The target is a DUF2262 domain-containing protein from Bacteroidota.

Target sequence: MNKEQKRTYNLGYINGWLANMARINDKTNYGYDFGLHFIDKENRTLNEILDKMFENICESYELKEIEAPKELVTKTLIENWVYEFQSNSQTTHSLKDENNNFSLSDSEWKTEWVEELVSLLFATTEPLKCYELSVKNTKGFYCCDGVDYIFENESNVYRLHLSVSD

Starting binder sequence: MPRRPLSIFELAFDLKYELYSYAEERGAKSTAELSDEAIEEILEEIREEYRDEYEEQYGDDSFDEALEILREFGEEYLEAVRSR

Predicted structure:
Amino acid sequence: MNKEQKRTYNLGYINGWLANMARINDKTNYGYDFGLHFIDKENRTLNEILDKMFENICESYELKEIEAPKELVTKTLIENWVYEFQSNSQTTHSLKDENNNFSLSDSEWKTEWVEELVSLLFATTEPLKCYELSVKNTKGFYCCDGVDYIFENESNVYRLHLSVSD
Amino acid sequence: MPRRPLSIFELAFDLKYELYSYAEERGAKSTAELSDEAIEEILEEIREEYRDEYEEQYGDDSFDEALEILREFGEEYLEAVRSR
Repeated sequence: MNKEQKRTYNLGYINGWLANMARINDKTNYGYDFGLHFIDKENRTLNEILDKMFENICESYELKEIEAPKELVTKTLIENWVYEFQSNSQTTHSLKDENNNFSLSDSEWKTEWVEELVSLLFATTEPLKCYELSVKNTKGFYCCDGVDYIFENESNVYRLHLSVSD
Repeated sequence: MPRRPLSIFELAFDLKYELYSYAEERGAKSTAELSDEAIEEILEEIREEYRDEYEEQYGDDSFDEALEILREFGEEYLEAVRSR
């Protein structure tokens, strides 16, 4: 398998996994959207790519470089975006699963699950720089709550989008 | 209803979630506590429980395709991590 084919397969695994995580959260009655988007730079600058990517979303955006991106992404997935492995009685965002014979009750499984995904994500994207992107002056509905992480290497730009909407 | 609402990768990761659930029932707290033989026993239990449901909802051979993707993921994941 050549480099491009392996990247495509790994993106398939990552996006399948992100979609699975978002679908599990749908039991909370909120619409979650998790995705990793890939763009070949093809002699374009990061700003040219992001301007195109966000042209229908917002009038402008800000980038803040992330010092410890693996740790930040892992923390936000565990703490803010994946609820399935929580065993407490937080009814607003807690999953209730009276029809499932299996329910993971231990945060150790959630940590293993998230860390494996994040490890593959960073091994696949091989970023030289990572940024948190903040949208400004949205042109329409963007999402109720969301984050955008930008991973940049010499050849490619990736956008990790995590969001929830009504 | 759309005939392909989920990708084959999504279906494969449903099996990974089930793998974790079955492992927890056996008292494990991570996949590292299980031998390769125990993992294969769990995967066969998952096949017995879910294959008919997959094939009914997602088409013939969908379970076997999802399982193959999950097995290939383990190989590709290790390769990707080691090559860094």

All structures and binding outcomes here are computed predictions, not measurements.

Is the binder substitution p.Leu70Tyr an upgrade or a downgrade? A predicted downgrade, so the starting design remains the incumbent, the best so far. Leu70, in binder helix 3, makes no lasting contact with the target, and the variant cannot be placed on it reliably. The contacts do not explain the loss.

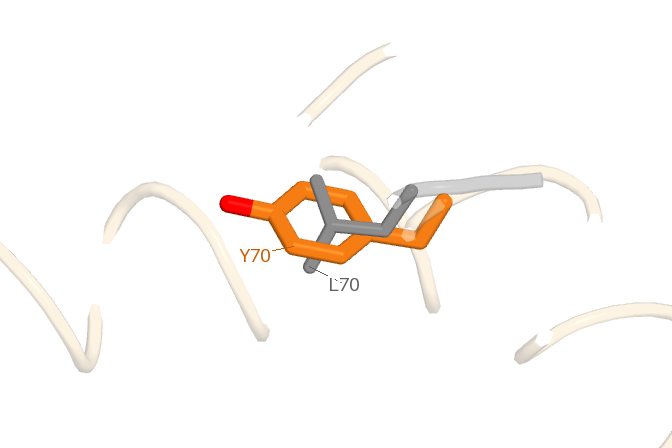
Binder p.Leu70Tyr, with the old side chain gray and the new one orange; target residues, otherwise blue, are too distant to appear. Here and below, any dashes link polar atoms that lie close in one sampled model; the discussion ignores those that don't recur across predictions.

Does p.Phe13Ile bind less well than the incumbent? Yes, it is predicted to. Phe13, in binder helix 1, rests against the target's Tyr13, Gly16, Trp17 and Asn20. With the smaller, branched isoleucine, this design has no dependable binding position, so its new contacts are unknown.

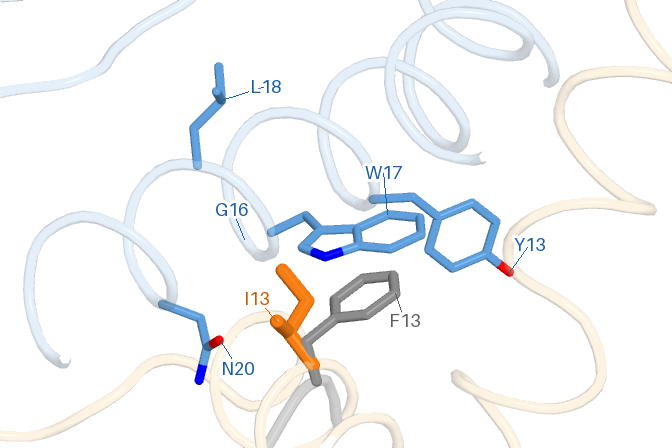
Binder p.Phe13Ile beside target Tyr13, Gly16, Trp17 and Asn20.

Could p.Phe13Tyr + p.Lys29Trp weaken the interaction? Yes, weaker binding is expected. Tyrosine adds a hydroxyl to the binder's packed Phe13 ring, while tryptophan removes the charge that pairs its loop residue Lys29 with target Asp106. No clear complex emerges, and either substitution could be responsible.

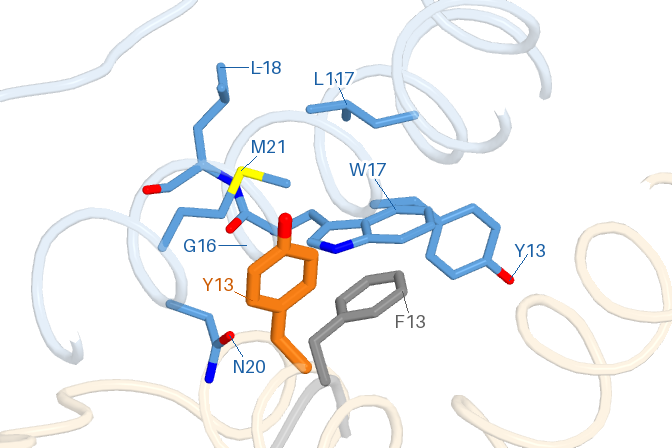
Binder p.Phe13Tyr near target Tyr13, Trp17, Asn20 and Met21.

Is p.Tyr20Leu + p.Ala80Leu a step up or down? A predicted step down. Tyr20, in binder helix 1, lies against target Leu104, Trp109, Glu112 and Trp113 and hydrogen-bonds to Glu116, whereas Ala80 in helix 3 only grazes target Ala123. Losing the ring and hydroxyl plausibly hurts, but the substitutions come together and the variant's placement is uncertain.

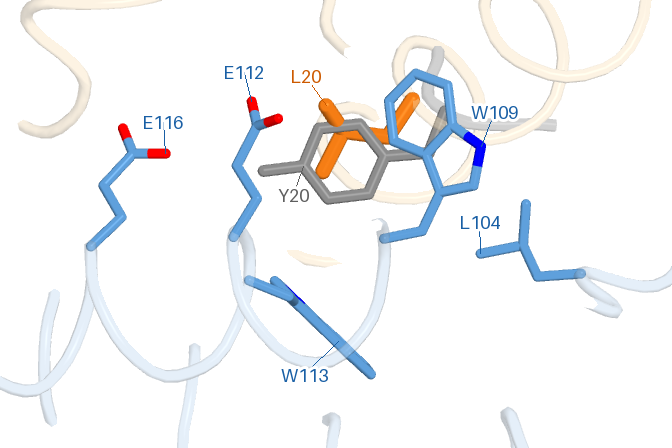
Binder p.Tyr20Leu among target Leu104, Trp109, Glu112, Trp113 and Glu116.

Does p.Tyr22Lys bind less well than the incumbent? Yes, by prediction. Tyr22, in binder helix 1, has no regular target partner in the incumbent, and the lysine design finds no convincing fit. The contacts leave this result unexplained.

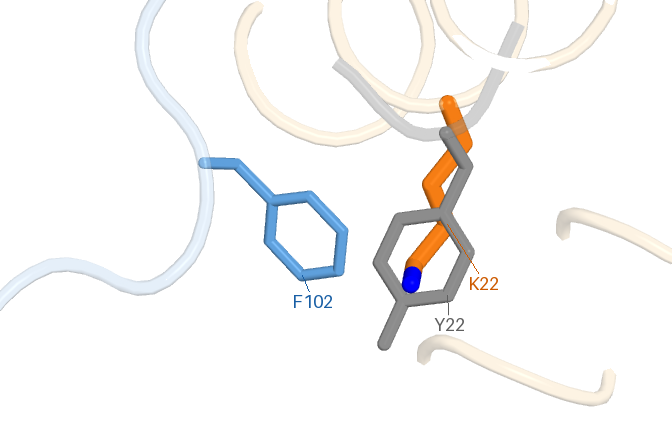
Binder p.Tyr22Lys near target Phe102.

Might p.Lys29Arg + p.Tyr77Ala loosen the interaction? Yes, the computed binding is weaker, with no settled arrangement. Arginine keeps the positive charge that binder Lys29 offers target Asp106, but alanine strips helix 3 of a ring lying against target Glu116 and Ser119. Lost packing is a possible cause, though it is not tested alone.

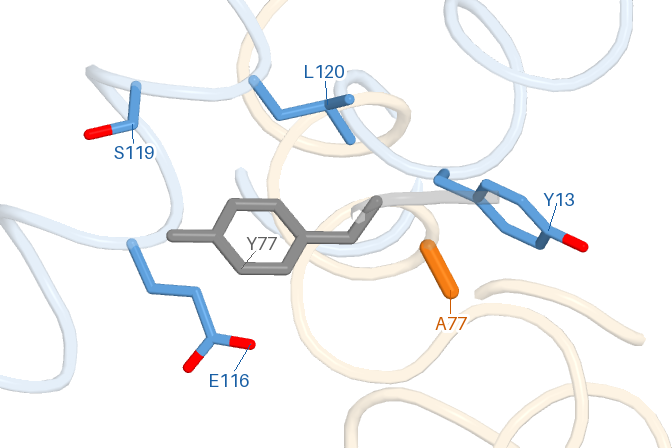
Binder p.Tyr77Ala beside target Tyr13, Glu116, Ser119 and Leu120.

Is p.Ala32Val + p.Glu79Lys an upgrade or a downgrade? A predicted upgrade, and both substitutions enter the new incumbent. In a binder loop, Val32 brushes target Glu112, where alanine had no steady contact. In helix 3, Lys79 gives up the faint contact Glu79 had with target Lys6. Elsewhere, binder Tyr20 and Glu24 gain packing against target Phe102, and Glu24 leaves target Leu104. The benefit may come from this subtle reseating, but neither substitution can be credited alone.

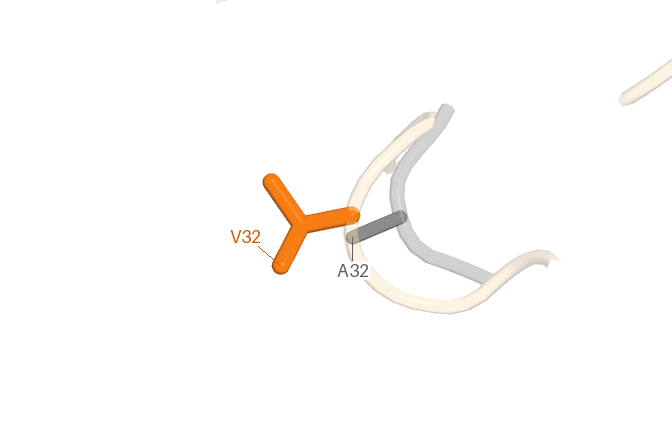
Binder p.Ala32Val, with no target residue close enough to draw.

Does p.Tyr17Gly + p.Tyr50Phe bind less well than this incumbent? Yes, far less well in the prediction, which cannot place it securely. Tyr17, in binder helix 1, leans on target Phe102 and hydrogen-bonds to its backbone. Glycine removes that side chain and tends to destabilize helices. Binder Tyr50, which meets target Leu95 from helix 2, loses only its hydroxyl but may share the blame.

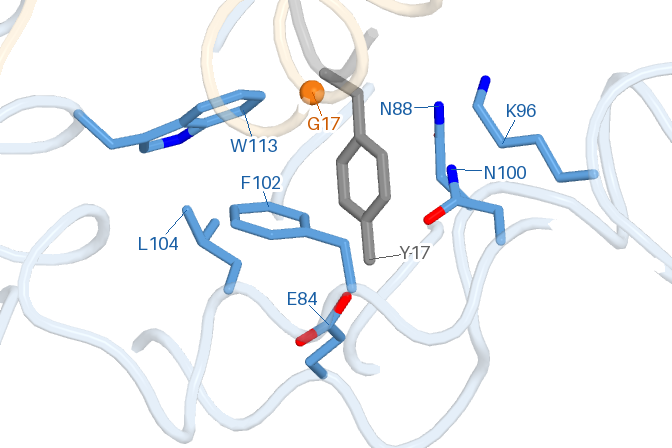
Binder p.Tyr17Gly near target Glu84, Asn100, Phe102 and Leu104.

Could p.Lys16Asn + p.Tyr17Trp weaken the interaction? Yes, a large loss is predicted. In binder helix 1, Lys16 runs along target Trp17 and Trp113 and forms a salt bridge with Glu116. Asparagine lacks both its reach and its charge, while tryptophan next door lacks the hydroxyl of binder Tyr17. The new contacts are unresolved, and either change could matter.

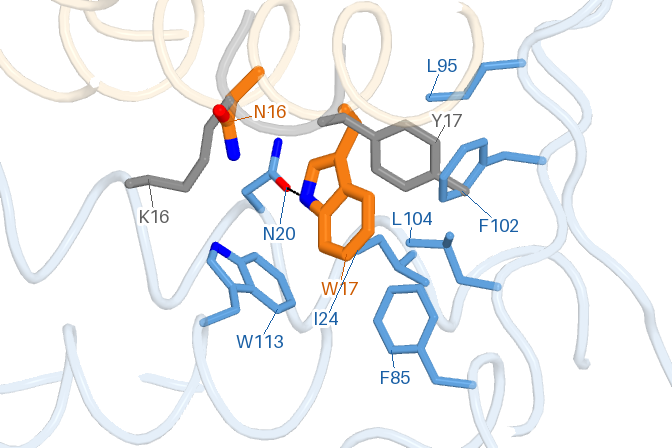
Binder p.Lys16Asn + p.Tyr17Trp near target Asn20, Phe85, Phe102 and Trp113.

Is p.Ala23Asn + p.Gly74Arg a gain or a loss for binding? A large predicted loss, with no trustworthy placement. Ala23 in binder helix 1 sits against target Trp109, and Gly74 in helix 3 just reaches target Glu116. Larger polar side chains may not fit at one or both spots.

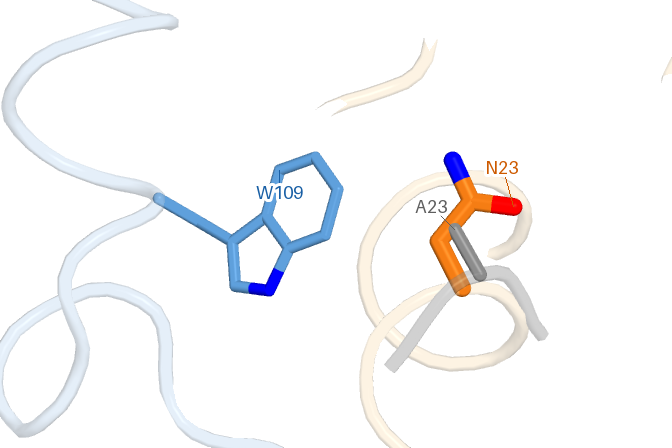
Binder p.Ala23Asn beside target Trp109.

Does p.Glu24His + p.Tyr77Trp bind less well than the incumbent? No, it is predicted to bind better, and both substitutions are carried forward. In binder helix 1, His24 keeps glutamate's packing against target Phe102 and Trp109 and adds a hydrogen bond to Trp109. In helix 3, Trp77 still covers target Glu112 and Glu116 but loses Ser119. A histidine ring may suit aromatic neighbors better than a carboxylate does, though the larger ring at 77 could also contribute.

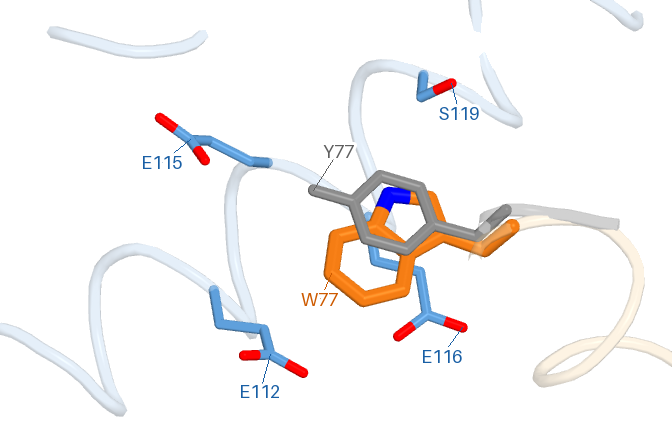
Binder p.Tyr77Trp beside target Glu112, Glu115, Glu116 and Ser119.

Could p.Tyr20Lys weaken the interaction? Yes, severely, according to the prediction. Binder Tyr20 now nestles among target Phe102, Leu104, Trp109, Glu112 and Trp113, while the lysine design has no well-defined seat. As with leucine earlier, the likely difficulty is that this largely aromatic patch prefers a broad ring.

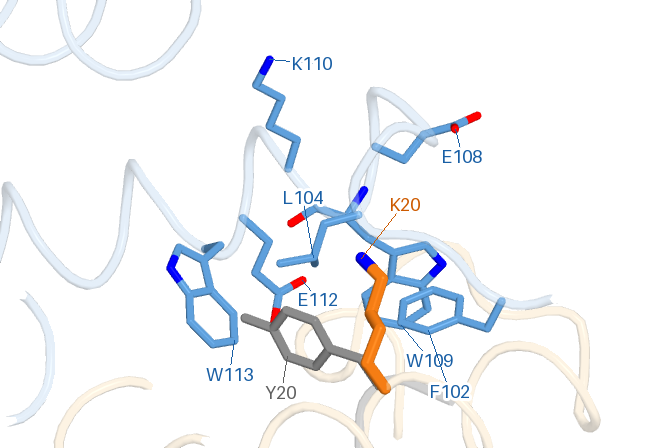
Binder p.Tyr20Lys among target Phe102, Leu104, Trp109, Glu112 and Trp113.

Is p.Phe13Tyr + p.Glu72Phe an upgrade or a downgrade? A steep predicted downgrade, with uncertain geometry. Glu72, in binder helix 3, forms a salt bridge with target Lys6 and a hydrogen bond with target Tyr9, neither of which phenylalanine can supply. A hydroxyl at binder position 13 may also be unwelcome near target Trp17, but neither design containing it isolates the effect.

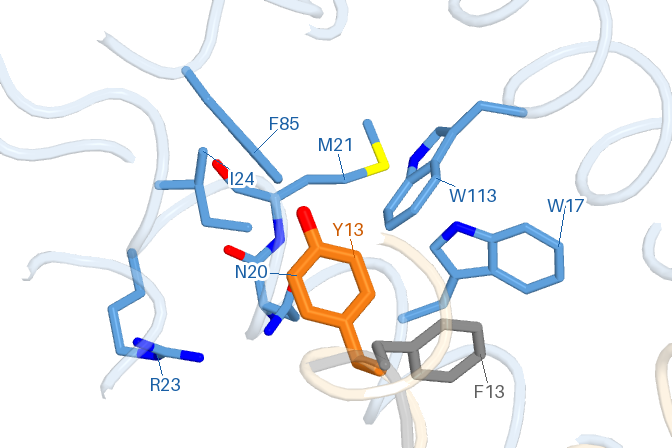
Binder p.Phe13Tyr near target Trp17, Asn20, Met21 and Trp113.

Does p.Tyr17Glu bind less well than the incumbent? Yes, much weaker binding is expected. Binder Tyr17 touches target Phe85, Phe102 and Leu104 and hydrogen-bonds to the Phe102 backbone. The glutamate design yields no reliable complex, perhaps because a short, charged side chain is a poor match for these oily neighbors.

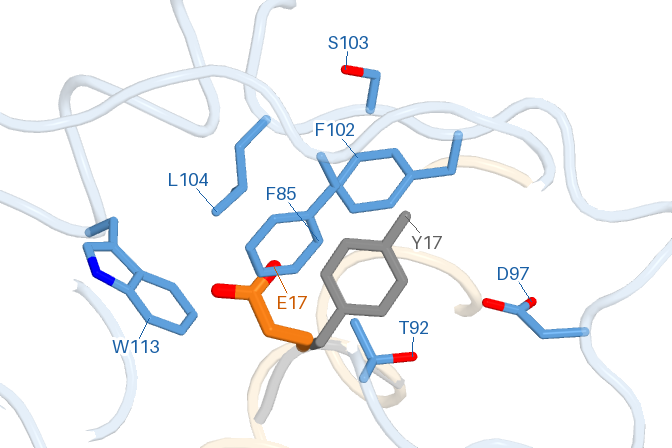
Binder p.Tyr17Glu among target Phe85, Phe102, Leu104 and Trp113.

Might p.Glu18Pro loosen the interaction? Yes, the modelled binding falls sharply and the fit becomes unclear. Binder Glu18 only skims target Ser94, so lost contact explains little. Proline lacks a backbone amide hydrogen and probably distorts helix 1, which carries much of the interface.

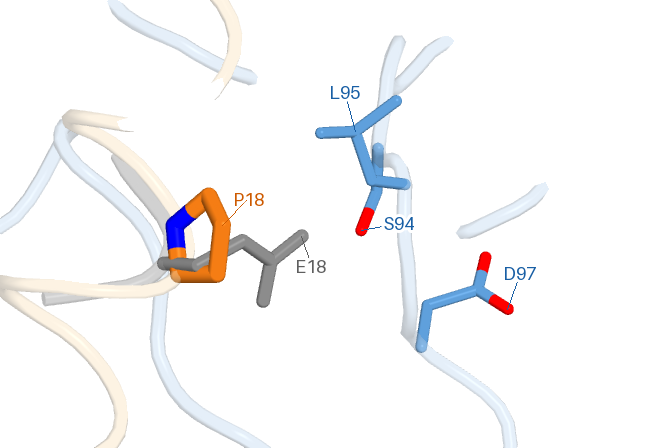
Binder p.Glu18Pro near target Ser94, Leu95 and Asp97.

Is p.Phe9Thr + p.Arg84Gln a step up or down? A long step down in predicted binding. Phe9, in binder helix 1, covers target Tyr9, Gly12 and Tyr13, while the binder's terminal Arg84 hardly reaches target Ser119. Threonine may be too small to fill the space over the glycine, although the paired substitutions and unresolved new contacts leave room for doubt.

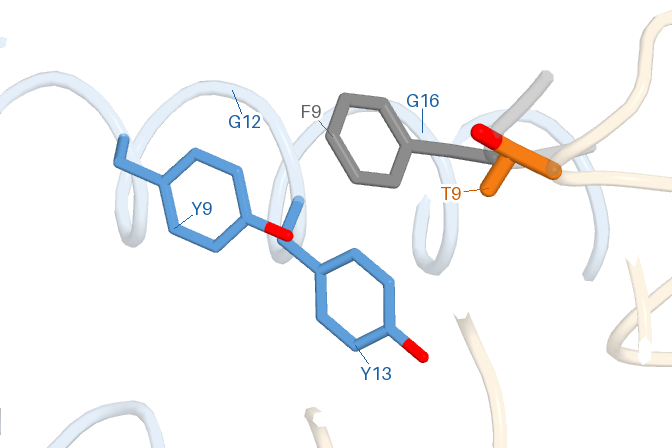
Binder p.Phe9Thr beside target Tyr9, Gly12, Tyr13 and Gly16.

Does p.Phe13Ile, made on the present incumbent, bind less well? No, it is predicted to bind far better, and it is kept. Binder Ile13 retains the ring's contacts with target Tyr13, Trp17 and Asn20 but trades Gly16 for Trp113. Binder Glu10 also gains a salt bridge with target Arg23, while binder Trp77 leaves target Glu112. The same substitution fared worse in the starting design, so the intervening changes presumably seat the helix in a way that suits a compact, branched side chain.

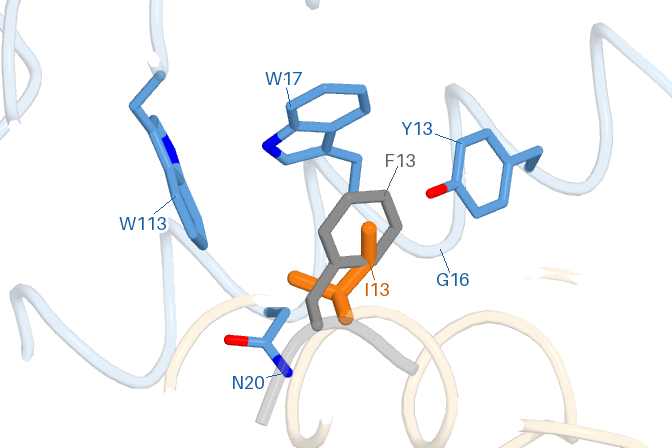
Binder p.Phe13Ile among target Tyr13, Gly16, Trp17, Asn20 and Trp113.

The best design overall carries p.Phe13Ile + p.Glu24His + p.Ala32Val + p.Tyr77Trp + p.Glu79Lys. Its interface is modelled with confidence, and it is predicted to bind far better than the start.

Final sequence: MPRRPLSIFELAIDLKYELYSYAHERGAKSTVELSDEAIEEILEEIREEYRDEYEEQYGDDSFDEALEILREFGEEWLKAVRSR

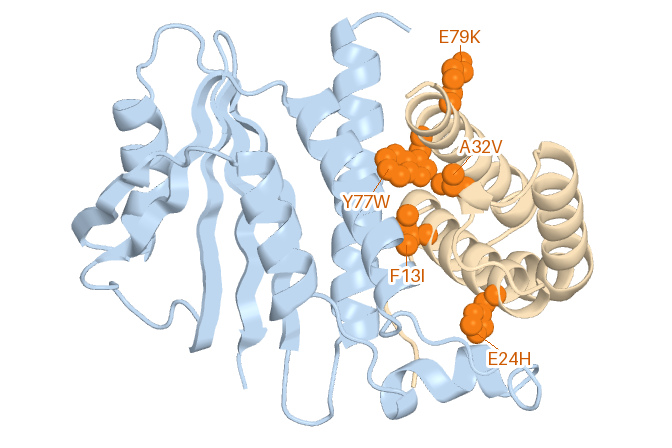
The whole final complex, with the target pale blue, the binder pale orange and side chains that differ from the start as orange spheres.

The predictions favor a binder whose helix 1 lays hydrophobic side chains along the target's aromatic residues. That means phenylalanine at 9 over target Gly12 and Tyr13, tyrosine at 17 against target Phe102, and tyrosine at 20 against target Trp109 and Trp113. Isoleucine is favored at 13 in the company of the other retained substitutions, but not alone. A small alanine at 23 and a hydrogen-bonding histidine at 24 appear to suit target Trp109.

Around this core, the favored design pairs binder Glu10, Lys16 and Glu76 with the opposite charges of target Arg23, Glu116 and Lys6. Binder Asp14 and Thr31 hydrogen-bond to target Asn20 and Glu112, respectively, and helix 3 adds broad packing through Phe73 and Trp77.

The predictions argue against proline in helix 1 and against charged replacements for binder Tyr17, Tyr20 or Tyr22, the last of which meets target Lys96 in the final complex. More tentatively, since the evidence comes from paired substitutions, they discourage shrinking the binder's rings at 9 and 77, placing tyrosine at 13, removing the charge at 16 or 72, and enlarging positions 23 and 74.